User: A phenylalanine near the C-terminus of the target, a bacterial DUF1878 family protein, sits amid a cluster of binder side chains. Which one is it?

Target: MDETYFNTKDIAKRNALLKQLIFDLPEDGKDFFLKAYKKERYLDMRLTAIRGYAAFASQEEVAVLMNKMLEILKRRPESTPYNYQEYEILRSAFLMPYLLEKYPYDCFEKFNEQLEKQYDAMPEVYKGIFTCNDKGEHIQLIPPVVVRKQIEEFLRG

Starting binder: SKEALRERPDEFIRLVYKYHSSEIFEYMDENPAESEDDEDDPELQRMIKKMDETFKSLLEIRDIILQ

Backbone model:
Amino acid sequence: MDETYFNTKDIAKRNALLKQLIFDLPEDGKDFFLKAYKKERYLDMRLTAIRGYAAFASQEEVAVLMNKMLEILKRRPESTPYNYQEYEILRSAFLMPYLLEKYPYDCFEKFNEQLEKQYDAMPEVYKGIFTCNDKGEHIQLIPPVVVRKQIEEFLRG
Amino acid sequence: SKEALRERPDEFIRLVYKYHSSEIFEYMDENPAESEDDEDDPELQRMIKKMDETFKSLLEIRDIILQ
Repeated sequence: MDETYFNTKDIAKRNALLKQLIFDLPEDGKDFFLKAYKKERYLDMRLTAIRGYAAFASQEEVAVLMNKMLEILKRRPESTPYNYQEYEILRSAFLMPYLLEKYPYDCFEKFNEQLEKQYDAMPEVYKGIFTCNDKGEHIQLIPPVVVRKQIEEFLRG
Repeated sequence: SKEALRERPDEFIRLVYKYHSSEIFEYMDENPAESEDDEDDPELQRMIKKMDETFKSLLEIRDIILQ
């Protein structure tokens, strides 16, 4: 079970597995979700792991991870398009709204305040580029060669 | 065509975004984290910087077109 998730490279599949494990908690869930947090590179996947971790851990333990998340978030350039996809997913109903409703933790409020500040500062053209659903699911990755063909079609008219 | 780009610059910008983000996400999926901080991965930082610089230029051009 744990090895299946940790052996999965595709982000959409990895996201689905991690969410399934949040709803069907693994035997040693505290250590499992901490390991998942440490291995993931996406802020939204790290926060997904923190959602699972929070079911086992104290407010203080959750705050350690969220404070690291907040420091990373603050270093992001406000105008960079790299942030767009993560911000949309982090703001989904599965992640920040759920955590804020479920837990009265200052660390979630502080992270959300900074996230909304940086999201509001982004150019409007970026806010509509990546579509995510309210379940906090990663959209299936499109290979770069396919997107290049879409660009070529656009330029042809 | 020049007409498509001039008439729909935001759509073009969104396609270029999808292209660059697809490269970054493909890299991240094939290269699991060794640390909690993406700043410890110089290749990822190079890709992010290139994307950021590209989009600063695209937004400047967009503003000229839409004057």

Reply: It is F154, met by the binder's N-terminal stretch and the start of helix 2. All structures and binding verdicts here are computed, and no experiment supports them. Changed residues are the binder's, and their contact partners are the target's.

User: What do S22A and D29N in helix 2 do, along with L59E in helix 3?

Reply: S22 touches P144 and hydrogen-bonds to I142's backbone, D29 pairs with target R14 and hydrogen-bonds to Y42, and L59 touches P123. The variant is a better predicted binder and becomes the running best. A22 keeps P144, N29 hydrogen-bonds to target D10 and I11's backbone, and E59 to Y126. These new bonds may outweigh those lost.

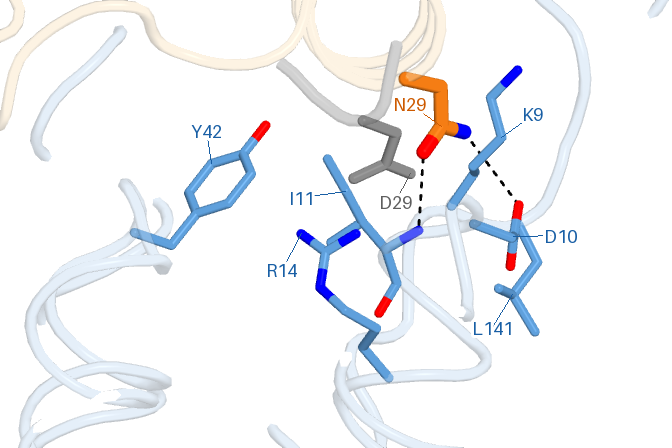
D29N near target D10, I11, R14 and Y42, with the old side chain gray, the new one orange and target residues blue. Throughout, dashed lines are the polar contacts of just the one model drawn; the description keeps to bonds found in a majority of the models.

User: How about I13E and L15K in helix 2?

Reply: I13 rests on V125 and Y126, and L15 on Q150, I151 and F154. Predicted affinity falls sharply. No reliable pose emerges, plausibly because charges suit these greasy patches poorly.

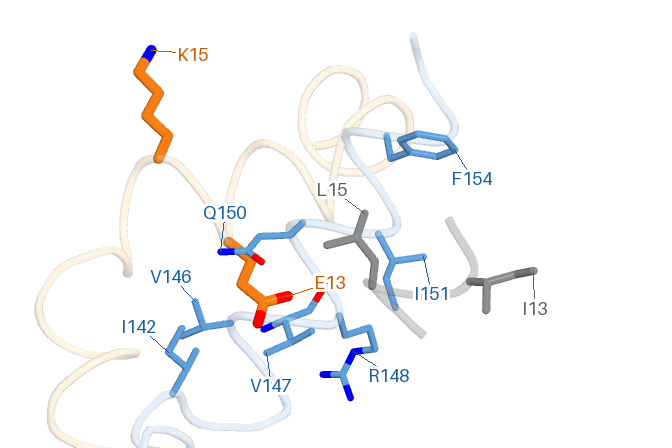
I13E and L15K overlaid on the earlier pose, with target Q150, I151 and F154.

User: And Y17W with N29M?

Reply: Y17 lies against P81, Y126, I129 and F130 and hydrogen-bonds to Q85's backbone; N29 bonds to target D10 and I11. This is a poorer predicted binder. W17 adds Y84 and M29 still touches I11, but their predecessors' hydrogen bonds vanish. The likelier costs are tryptophan's bulk or the lost bonds at 29.

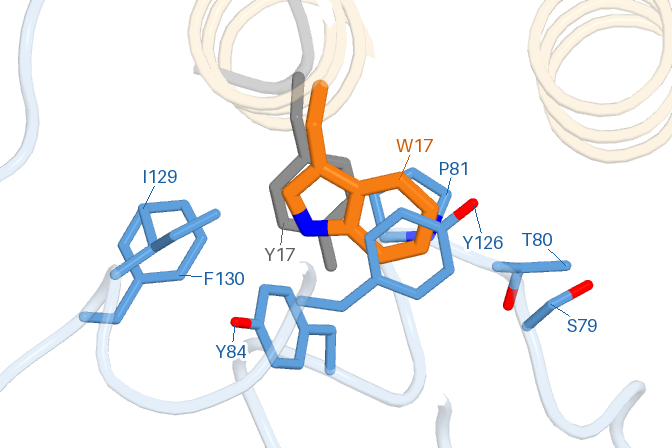
Y17W among target P81, Y84, Y126, I129 and F130.

User: What about R8D, N29L and E59L?

Reply: Loop residue R8 touches F154, while N29 and E59 hydrogen-bond to target D10, I11 and Y126. Predicted affinity falls. D8 keeps F154, L29 merely packs against its old partners, and L59 only grazes V125 and Y126. Leucine's inability to form side-chain hydrogen bonds may be responsible.

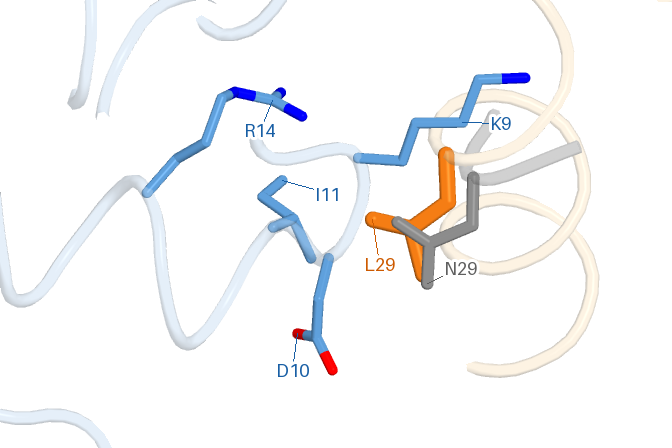
N29L beside target K9, D10, I11 and R14.

User: Next, E11A and E59Y?

Reply: E11, in helix 2, contacts F154, and E59 bonds to Y126. The pair makes a poorer predicted binder. A11 retains F154, and Y59 covers P123, V125 and Y126 without the hydrogen bond. Binder S1 and A4 also lose L155 and F154, so either region could be the cause.

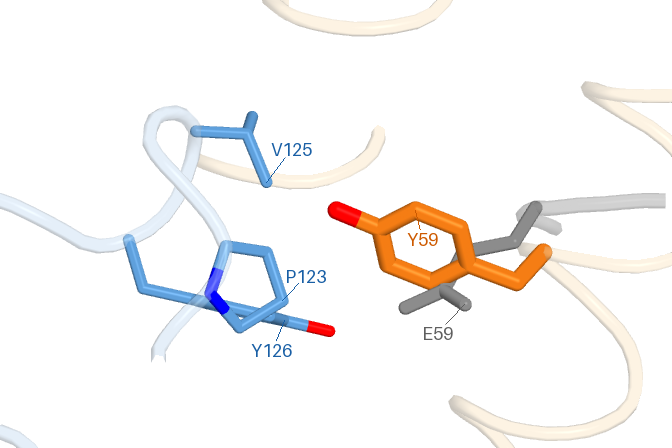
E59Y with target P123, V125 and Y126.

User: What follows from D10N, Y17F and M28L in helix 2?

Reply: Binder D10 touches V125, Y17 occupies the pocket by Y126 and F130, and M28 meets R41, Y42 and Y82. Predicted affinity rises, making this the running best. N10 keeps V125, and L28 keeps R41 and Y42. F17 gives up the hydrogen bond but adds packing against Y84 and Q85. This largely nonpolar pocket may prefer a plain ring, though the credit cannot be divided.

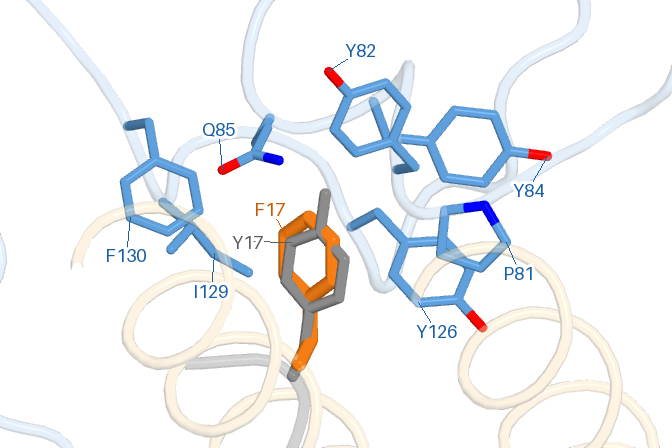
Y17F among target P81, Y84, Q85, Y126, I129 and F130.

User: And D38P with F55L?

Reply: D38, in the long loop, forms a salt bridge with R41; F55, in helix 3, contacts P81 and Y126. The result is a better predicted binder, and both changes join the running best. P38 settles against I72, L55 keeps both partners, and binder E36 gains a salt bridge to K38, though E39 loses one to R75. Proline may steady the loop in a useful shape.

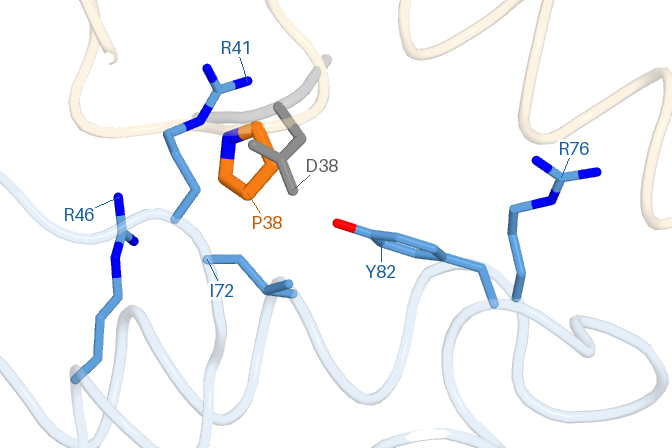
D38P near target R41, R46 and I72.

User: How do N10V, F17I and K56R fare?

Reply: N10 touches V125, F17 fills its pocket, and K56 in helix 3 touches S79. Predicted affinity falls steeply. V10 keeps V125, R56 finds no lasting partner, and I17 loses P81, Q85 and F130. A shorter, branched side chain probably cannot span the pocket as a ring does.

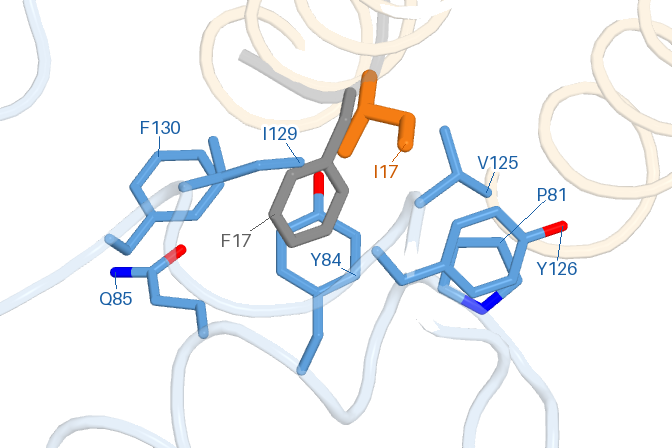
F17I with target P81, Y84, Q85, Y126, I129 and F130.

User: What about A22S and E36F?

Reply: A22 sits on P144; loop residue E36 forms salt bridges with K38 and K68, and its backbone bonds to R46. This is a much poorer predicted binder. S22 keeps P144, but F36 touches only R41, and neighboring D37 and P38 lose R75 and I72. Removing the acid likely unmoors the loop from this basic surface.

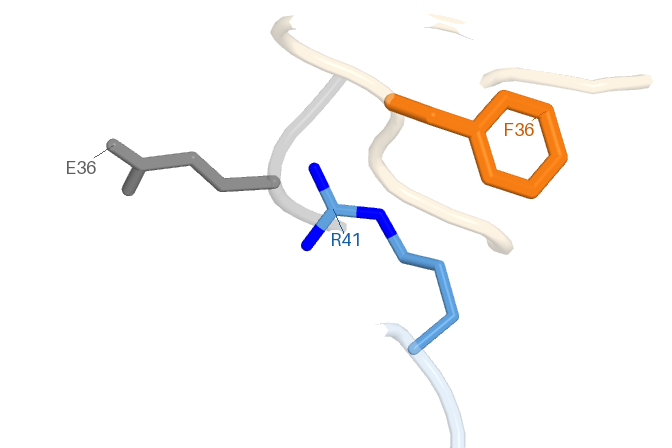
E36F near target R41, with the old binder overlaid on the new pose.

User: And A33S, L55M and E59L?

Reply: A33, in the loop, touches R41, L55 meets P81 and Y126, and E59 bonds to Y126. Predicted affinity falls. S33 keeps R41, M55 trades P81 for T80, and L59 shifts to P123. Losing the Y126 hydrogen bond is again a plausible cost.

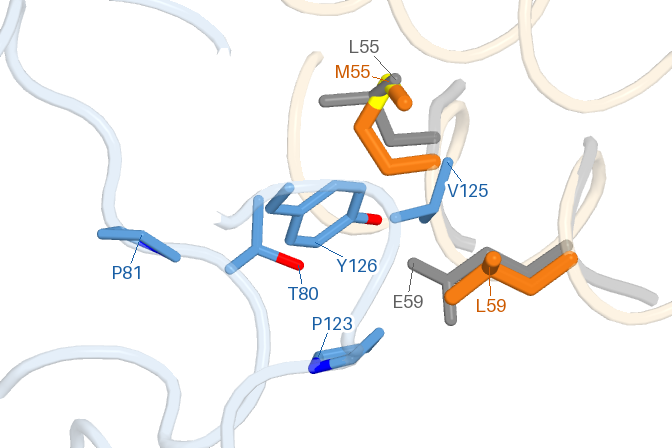
L55M and E59L near target T80, P81, P123 and Y126.

User: What happens with S1L and Y19K?

Reply: S1 makes a backbone hydrogen bond with L155, and Y19 in helix 2 spreads across P144, V147, R148 and I151. A far poorer predicted binder results. L1 has no stable contact, and K19 keeps only I151. Lysine probably covers this patch badly and puts positive charge near R148.

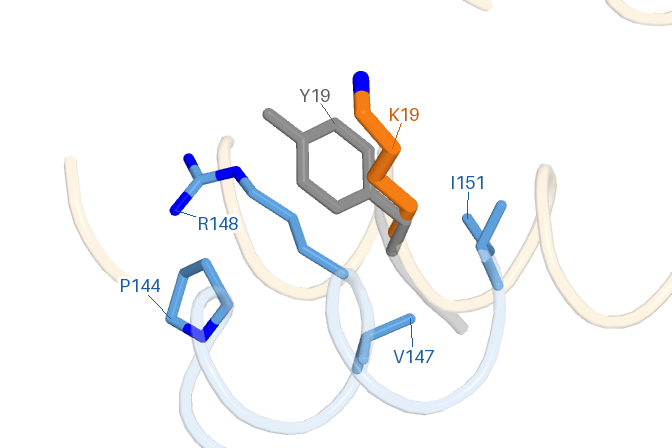
Y19K against target P144, V147, R148 and I151.

User: How about I48Y and M51F in helix 3?

Reply: Both old residues touch Y82, and M51 also touches P81. Predicted affinity falls a long way. The rings keep those partners, while binder S21 and I24 lose Q85 and Y82. The added bulk may crowd helix 2, but the contacts hardly explain so large a drop.

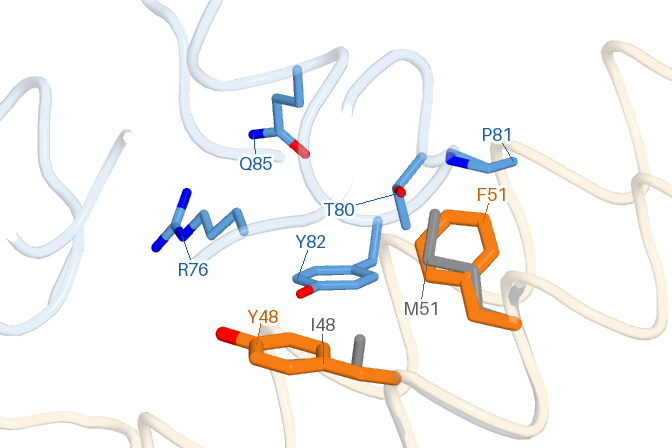
I48Y and M51F beside target P81, Y82 and Q85.

User: And F25L, L28M and E39M?

Reply: F25, in helix 2, contacts I11, Y42 and L141; L28 contacts R41 and Y42; loop residue E39 lies against R75. The variant is a much poorer predicted binder. L25 keeps only L141, M28 only Y42, and M39 moves to R76 and Y82. Since earlier running bests carry M28, the lost ring or acid seems likelier to matter.

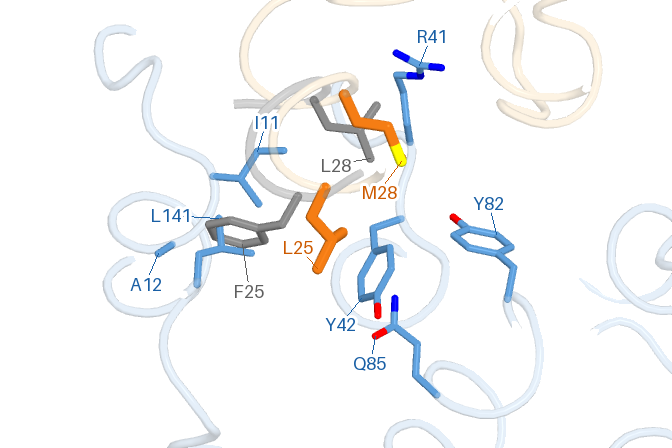
F25L and L28M near target I11, R41, Y42 and L141.

User: What do A22V and D52E do?

Reply: A22 rests on P144, and D52 in helix 3 on P81. Predicted affinity falls. V22 adds V147 and E52 hydrogen-bonds to T80, while binder E36 loses its salt bridge to K38. The contacts offer no clear explanation, though branched valine may fit this helical position poorly.

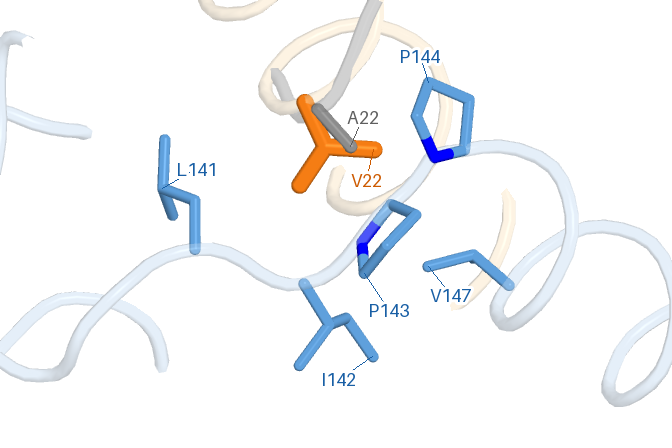
A22V beside target L141, P144 and V147.

User: What about R14A, D41H and L55K?

Reply: Binder R14, in helix 2, lies on V125 and I129, loop residue D41 pairs with R41, and L55 meets P81 and Y126. Here predicted affinity falls heavily. A14 keeps only I129, K55 only P81, and H41 has no persistent contact. Binder I13 and F17 also shed contacts, suggesting that looser packing compounds the lost salt bridge.

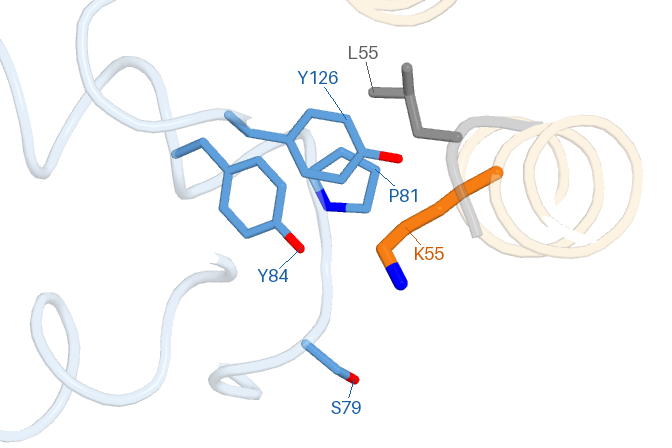
L55K near target P81, Y84 and Y126.

User: And A22V with S35I and K56F?

Reply: A22 touches P144, loop residue S35 just brushes R46, and K56 touches S79. This is a far poorer predicted binder. With no trustworthy pose, the cause is unclear; the earlier V22 variant keeps a pose, so the other changes may contribute.

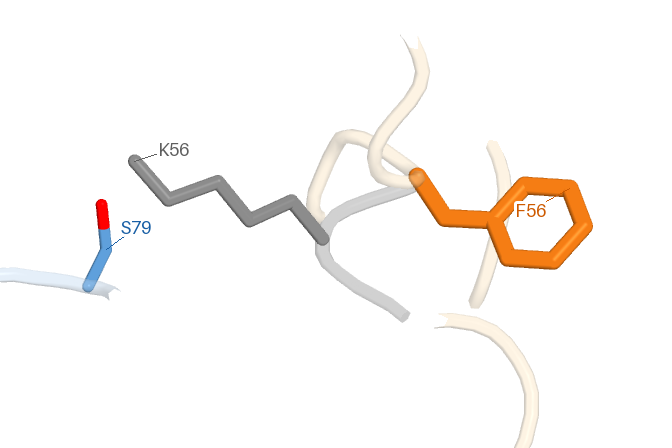
K56F overlaid on the earlier pose, beside target S79.

User: How do K18P and F25V fare?

Reply: K18, in helix 2, touches I129, and F25 contacts I11, Y42 and L141. Predicted affinity falls drastically. The placement is too uncertain to give contacts. Proline probably disrupts the main binding helix, and valine likely lacks the ring's reach.

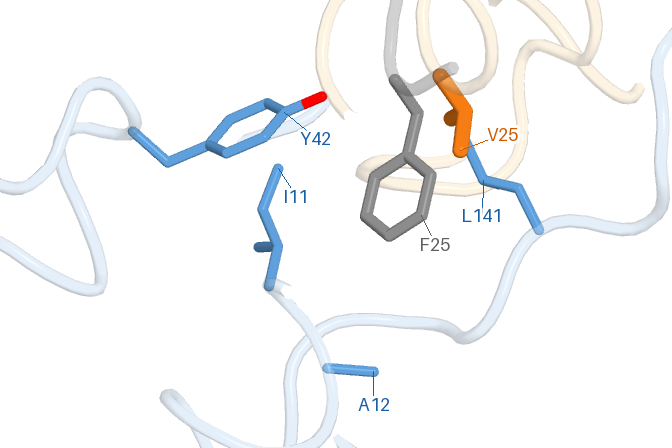
K18P's companion change F25V overlaid on the earlier pose, with target I11, A12, Y42 and L141.

User: Which design is best overall?

Reply: The one carrying D10N, Y17F, S22A, M28L, D29N, D38P, F55L and L59E. It is a far better predicted binder than the start, with a confidently modelled interface.

Final binder: SKEALRERPNEFIRLVFKYHSAEIFEYLNENPAESEDPEDDPELQRMIKKMDETLKSLEEIRDIILQ

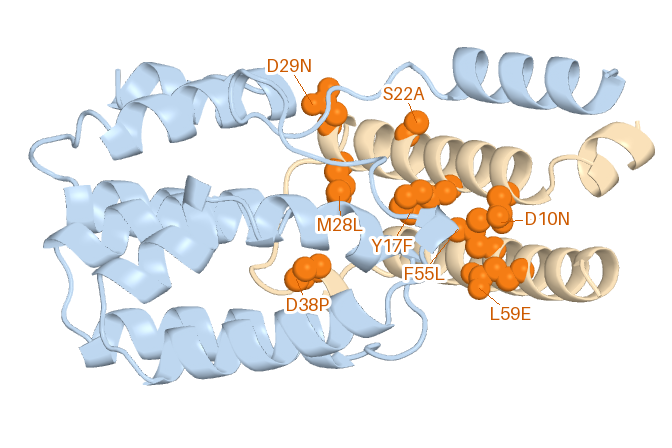
The final complex, with the target pale blue, the binder pale orange and changed side chains as orange spheres.

User: So what does this target want?

Reply: Every variant combines changes, so individual preferences are inferences. The predictions favor an unbroken helix 2 carrying most of the interface: F17 in the pocket by Y126 and F130, Y19 across P144 to I151, and F25 between I11, Y42 and L141. Nonpolar I13 covers V125, F12 and L15 meet F154, and a small alanine suits position 22.

They also favor hydrogen bonds from N29 to I11's backbone and E59 to Y126, moderately sized nonpolar residues at 48, 51 and 55, and a loop with P38 and acids at 36, 37 and 41 facing the target's lysines and arginines. They disfavor charges at 13, 15, 19 or 55, smaller aliphatics at 17 or 25, added rings at 48 and 51, proline within helix 2, and greasy replacements at 29, 36 or 59.